Q: What is the target?

A: It is a bacterial protein annotated as containing a putative Se/S carrier protein-like domain, and the sequence considered here may be just one domain of it. No binding measurements enter this discussion: every structure and outcome is predicted.

Q: Here is the target sequence: MKEEQAASYGVVLFQSISGALRAEKLLKKQGIDHKLIPVPRHLSSDCGVCLRFLNQNESQIRKTLSGKVEIQSICPL

And here is the starting design, a 68-residue minibinder: SARQARVIFALLAELRRLQREGRLDYEVARRHVRRALKGLDRENAEGVVRIVKIMFGISGLEDLLDEL

In silico complex, binder last:
Amino acid sequence: MKEEQAASYGVVLFQSISGALRAEKLLKKQGIDHKLIPVPRHLSSDCGVCLRFLNQNESQIRKTLSGKVEIQSICPL
Amino acid sequence: SARQARVIFALLAELRRLQREGRLDYEVARRHVRRALKGLDRENAEGVVRIVKIMFGISGLEDLLDEL
């Protein structure tokens, strides 16, 4: 049977809030679904917010941010 | 810019400290955010208003953007 389950998400972790805000701007311009959220308790980063994205878009996320925004890592939500 | 990044960092560090001390509320946050926004361009100022809502649950600061 089909499992049309809830969307599967990852997060981008940043070294700084300024990096997170820059990433948000770039993704908005590209029309890529995203949301700034508090960093989940099972993760840690140098700043208190991270950027949630649909896992199906991970390669597009990496291409958009590569060379433009320094990221700490990309992790499963 | 590096200068704006430092302004944002300092603001959020102070708000987090106040929250841990149980001293953060709407009026306190508003005063700190208003001061910090003077050192930011509009794009970063808009981002800070969103970040403060996300991190601290304090909304209703959008009118401060009109003071820029």

What does the site look like?

A: The target offers Ile17, Ser18, Leu21, Glu24 and Lys25 from helical structure, Leu36, Ile37, Pro38 and Val49 from strands, and Cys47 and Gly48 from a loop.

From helix 1 of the starting binder, Ile8 and Leu12 rest on target Ile17. From helix 3, Ile51 meets target Ile17, Leu21 and Val49, Ile54 lies along target Leu36, Ile37 and Pro38, and Met55 sits against target Val49. Binder Glu43 and Arg50 form salt bridges with target Lys25 and Glu24, respectively.

Q: Each round is compared with the best design so far, the working design. Is M55Q, in helix 3, an upgrade for binding?

A: No, it's a predicted downgrade. Binder Met55 packs against target Val49, whereas the glutamine variant has no reliable placement on the target. Glutamine has a similar reach but ends in a polar amide, which probably suits a hydrophobic neighbour poorly. The starting design stays.

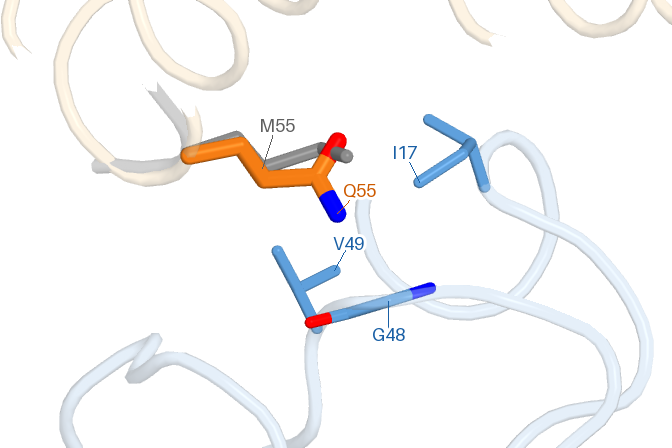
M55Q beside target Ile17, Gly48 and Val49, with the old side chain in gray, the new one in orange and target residues in blue. The close-ups each come from a single predicted structure, whose polar contacts are dashed; only those that persist from model to model count as bonds in the text.

Q: Which label fits I51V, also in helix 3: beneficial, detrimental or neutral?

A: Beneficial, with a large predicted gain. Binder Ile51 touches target Ile17, Leu21 and Val49, while Val51 keeps only the contact with Ile17. Valine is still hydrophobic and branched, but one carbon smaller. Lost contacts alone don't explain a gain, though they may mean that isoleucine crowds this spot and valine lets the helix settle. I51V enters the working design.

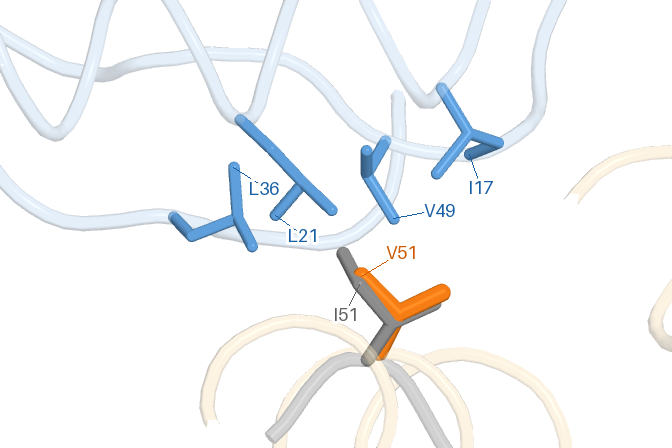
I51V among target Ile17, Leu21, Leu36 and Val49.

Q: Would G47M, a turn earlier in that helix, disrupt binding?

A: Yes, binding is predicted to be badly disrupted. Binder Gly47 only grazes target Leu21, and with methionine there is no trustworthy bound arrangement. Having no side chain may be what lets the helix approach the target so closely here. Gly47 stays.

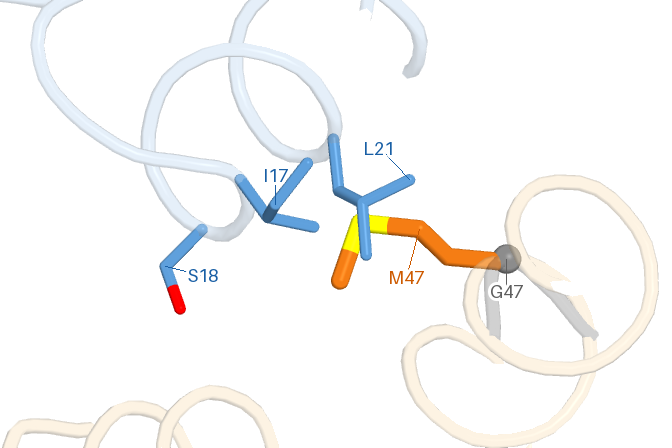
G47M laid onto the earlier design's pose, with target Ile17, Ser18 and Leu21.

Q: Is I54W an upgrade over the working design?

A: No, it's a steep downgrade in the predictions. In the working design, Ile54 of helix 3 lies across the target's strand residues Leu36, Ile37, Pro38 and Val49. The tryptophan variant cannot be placed with confidence. Its broad, rigid ring is probably too bulky for a surface that isoleucine already covers, and the edit is dropped.

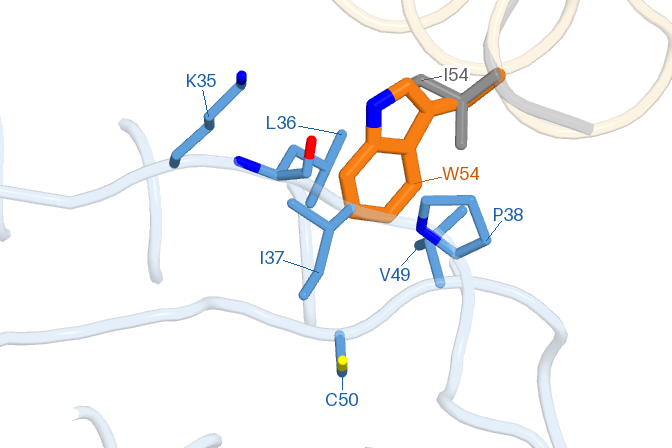
I54W laid onto the earlier design's pose, with target residues including Leu36, Ile37, Pro38 and Val49.

Q: How would you label G47W?

A: Detrimental, by a wide computed margin. Where binder Gly47 just brushes target Leu21, Trp47 presses against target Ile17, Ala20, Leu21 and Leu36 and hydrogen-bonds to Glu24. But the binder shifts, and its Val51 loses contact with target Ile17. The ring seems to win its own contacts by displacing the helix, so a well-connected side chain can still make a poorer design. Glycine is kept.

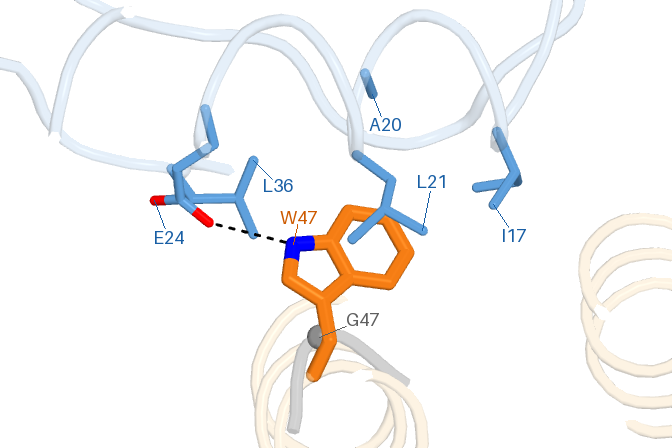
G47W with target Ile17, Ala20, Leu21, Glu24 and Leu36.

Q: Would A5Q, in helix 1, disrupt binding?

A: Yes, severe disruption is expected. Binder Ala5 makes glancing contact with target Ser18, and the glutamine variant has no dependable pose. There may be too little room for a longer side chain, although this edit alone cannot separate size from polarity. Ala5 stays.

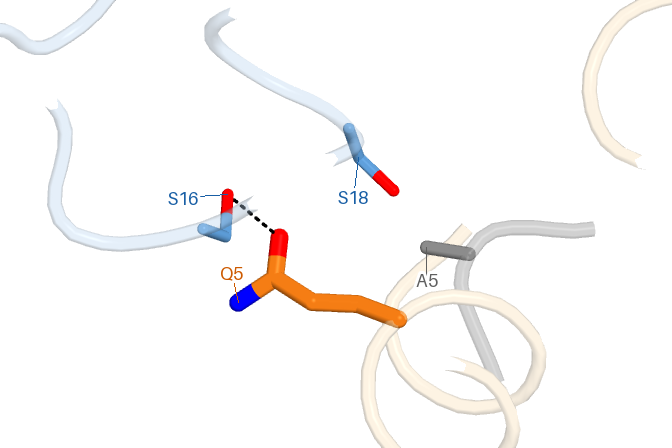
A5Q near target Ser16 and Ser18.

Q: Is A5T an upgrade?

A: No, it's a large predicted downgrade. The light touch of binder Ala5 on target Ser18 again gives way to an uncertain placement. Threonine is shorter than glutamine, but it branches next to the backbone and favors helices less than alanine does. Either its bulk or its effect on the helix could be responsible. The working design is unchanged.

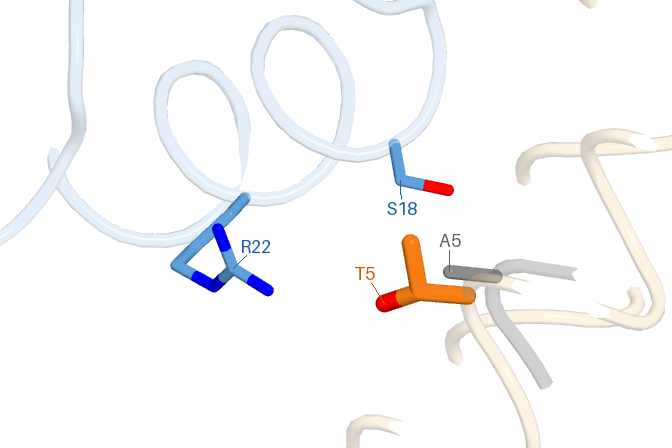
A5T near target Ser18 and Arg22.

Q: Is V51W beneficial, detrimental or neutral?

A: Strongly detrimental, as modelled. Binder Val51 rests on target Ile17, while the tryptophan variant finds no convincing way to sit on the target. This agrees with valine's advantage over isoleucine: space at this point on helix 3 appears limited. Val51 remains.

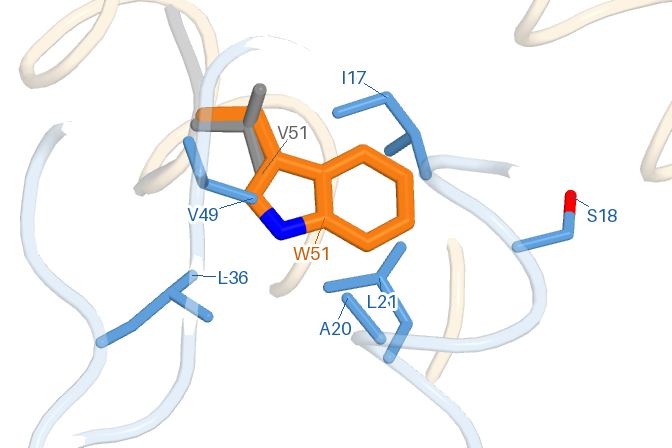
V51W laid onto the earlier design's pose, with target residues including Ile17, Leu21, Leu36 and Val49.

Q: Would A5I disrupt binding?

A: Yes, predicted binding suffers greatly. With isoleucine replacing binder Ala5 beside target Ser18, the pose is once more uncertain. A hydrophobic replacement fares badly just as the polar ones do, which points to size as the likely shared problem. Alanine is retained.

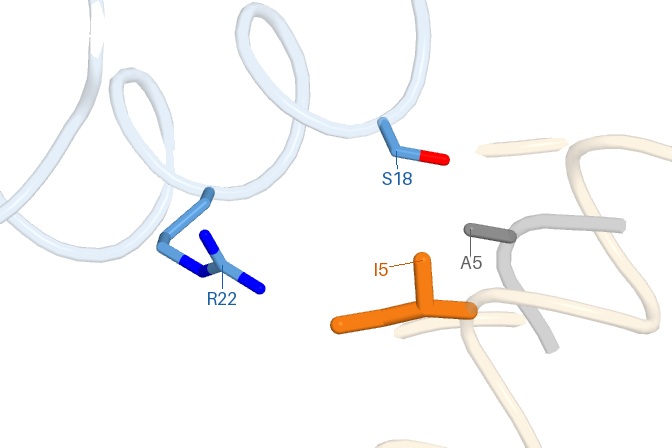
A5I near target Ser18 and Arg22.

Q: Does I8T, in helix 1, upgrade the working design?

A: No, it's a computed downgrade. Binder Thr8 touches target Ile17, as Ile8 does, but the binder moves. Its Arg50 gains contact with target Leu21, and its Val51 with target Val49. Meanwhile binder Leu12 leaves target Ile17, and binder Glu43 loses both its packing and its salt bridge with target Lys25. The larger, fully nonpolar isoleucine probably holds the binder in position better, and it stays.

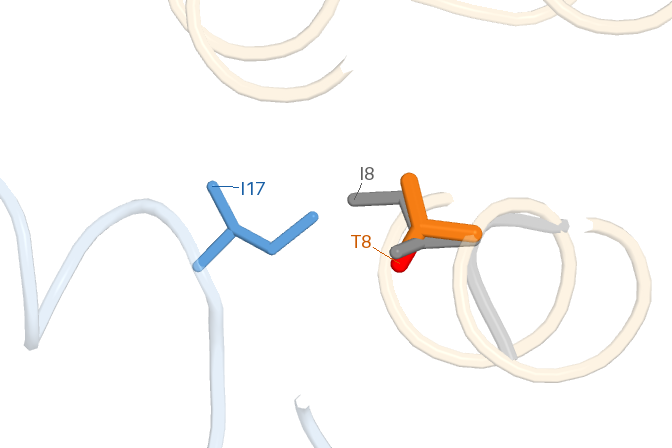
I8T beside target Ile17, with the old binder laid onto the new pose.

Q: What label does M55I get?

A: Beneficial, according to the prediction. Binder Ile55 sits against target Val49 just as Met55 does, and the neighbouring binder Ile54 loses its contact with target Ile37, so the contacts don't account for the gain. One possibility is that isoleucine, being less flexible, gives up less freedom when it packs. M55I joins I51V in the working design.

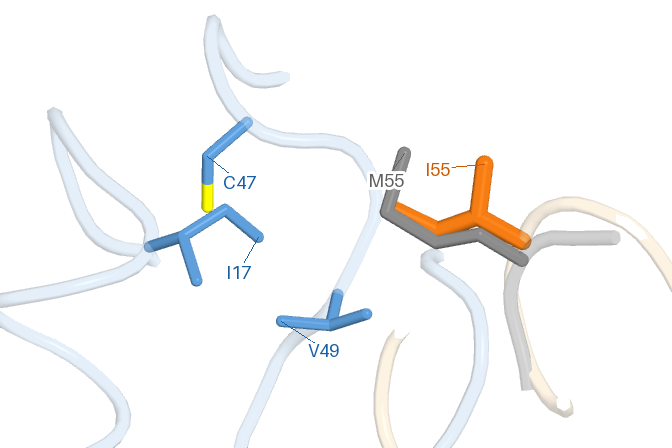
M55I with target Ile17, Cys47 and Val49.

Q: Would I55V disrupt binding?

A: Yes, modelled binding falls sharply. Binder Ile55 is seated on target Val49, but Val55 only skims target Cys47, Gly48 and Val49. Valine appears too short to fill the gap. The same loss of one carbon that helps at binder position 51 hurts here, a single turn along the helix. Ile55 stays.

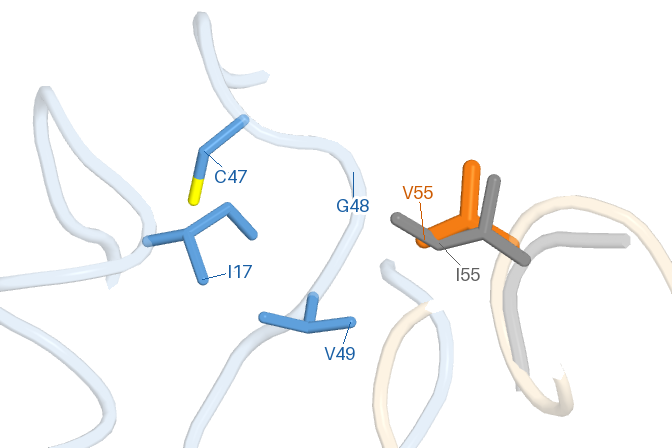
I55V with target Ile17, Cys47, Gly48 and Val49.

Q: Is L12F, in helix 1, an upgrade?

A: Yes, it's a predicted upgrade. Binder Phe12 keeps the contact that leucine makes with target Ile17, and binder Ile8 now also packs against target Ser18. The aromatic ring may cover the hydrophobic Ile17 more fully and help helix 1 lie closer to the target. L12F is carried forward.

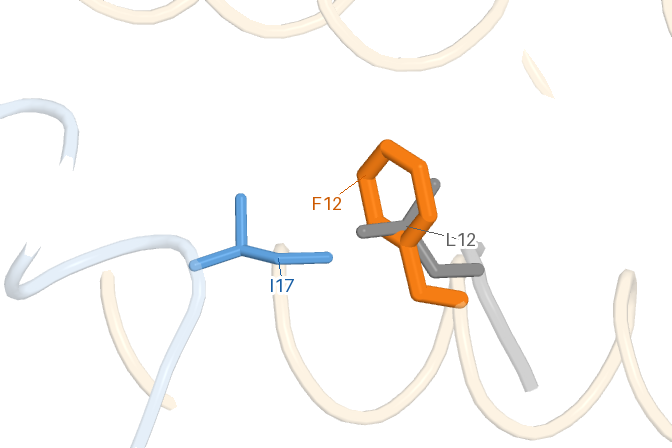
L12F beside target Ile17.

Q: Choose a label for R16Y, further along helix 1.

A: Neutral, with predicted binding about the same. In the working design, binder Arg16 hydrogen-bonds to the backbone of target Cys47. Tyr16 gives up that bond and only brushes target Gly48, while binder Ile55 gains packing on that same glycine. The loss and gain may offset each other. With no clear advantage to tyrosine, Arg16 stays.

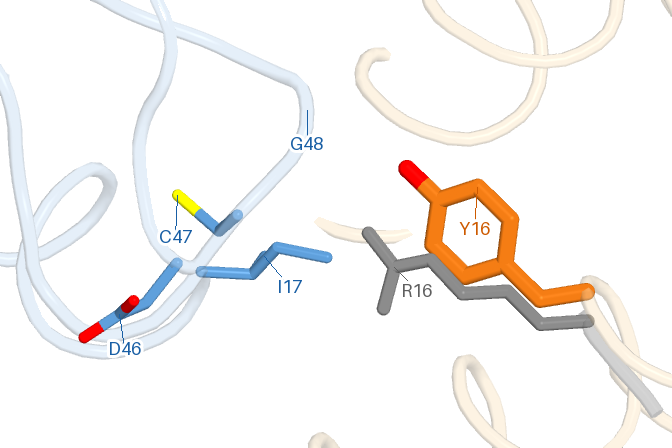
R16Y with target Ile17, Asp46, Cys47 and Gly48.

Q: Would V51M disrupt binding?

A: Yes, a major loss of binding is predicted. Binder Met51 keeps valine's contact with target Ile17 and also reaches target Ala20, Leu21, Leu36 and Val49, but binder Ile8 comes away from target Ser18. Even a flexible side chain seems to act as a wedge here when it is larger than valine. The edit is set aside.

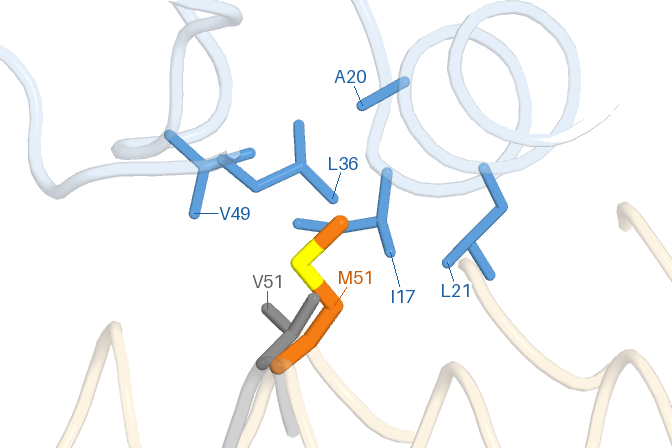
V51M among target Ile17, Ala20, Leu21, Leu36 and Val49.

Q: Is E43M, in helix 3, an upgrade?

A: No, it's a sideways move in the predictions. Binder Glu43 both lies against target Lys25 and forms a salt bridge with it, whereas Met43 keeps only the packing. The charge pair may add little, or methionine's contact with the lysine's hydrocarbon stem may make up for it. Glu43 is kept.

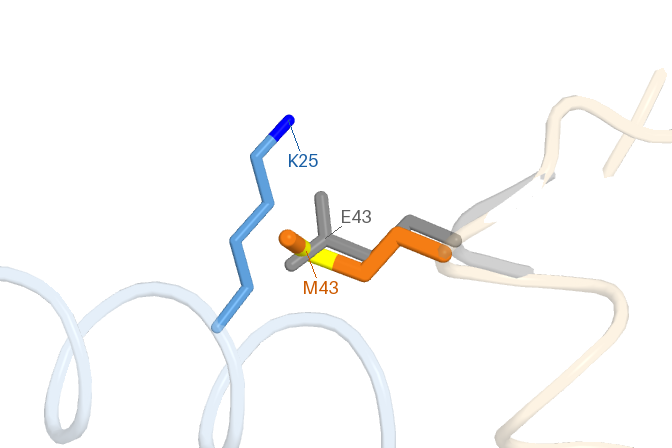
E43M beside target Lys25.

Q: Which design comes out best overall?

A: The one carrying L12F, I51V and M55I. Its predicted binding is far better than that of the starting design, and its interface is modelled with confidence. Its sequence is: SARQARVIFALFAELRRLQREGRLDYEVARRHVRRALKGLDRENAEGVVRVVKIIFGISGLEDLLDEL

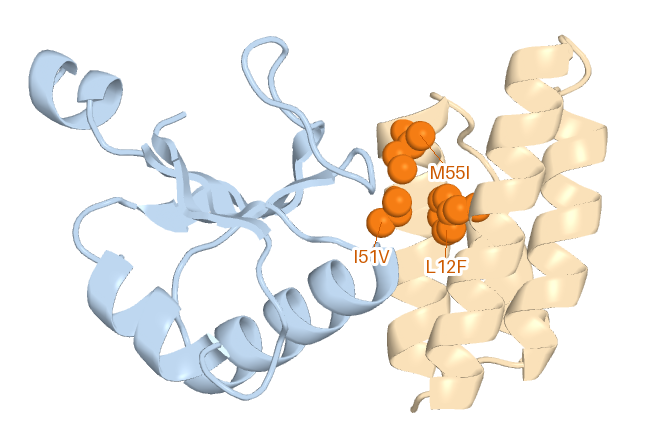
The whole final complex, with the target in pale blue, the binder in pale orange and the side chains that differ from the start as orange spheres.

Q: So what does this target want from a binder?

A: The predictions favor closely sized hydrophobic side chains around target Ile17 and Val49. Binder Ile8, Phe12 and Val51 gather on target Ile17, with isoleucine preferred to threonine at 8, phenylalanine to leucine at 12, and valine to every larger residue tried at 51. Binder Ile54 covers target Leu36, Pro38 and Val49, and binder position 55 does best with isoleucine, which is nonpolar and long enough to reach target Val49.

The polar contacts tested look more forgiving, since binder position 16 accepts tyrosine and 43 accepts methionine. Binder Arg50 keeps its salt bridge with target Glu24, but no edit tests its worth.

On the binder, the predictions argue against enlarging Ala5, Gly47 or Val51, placing tryptophan at 54, shortening 55 to valine, or making 8 or 55 polar. They favor a side chain that fits the available room over one that adds contacts while unseating the rest of the interface.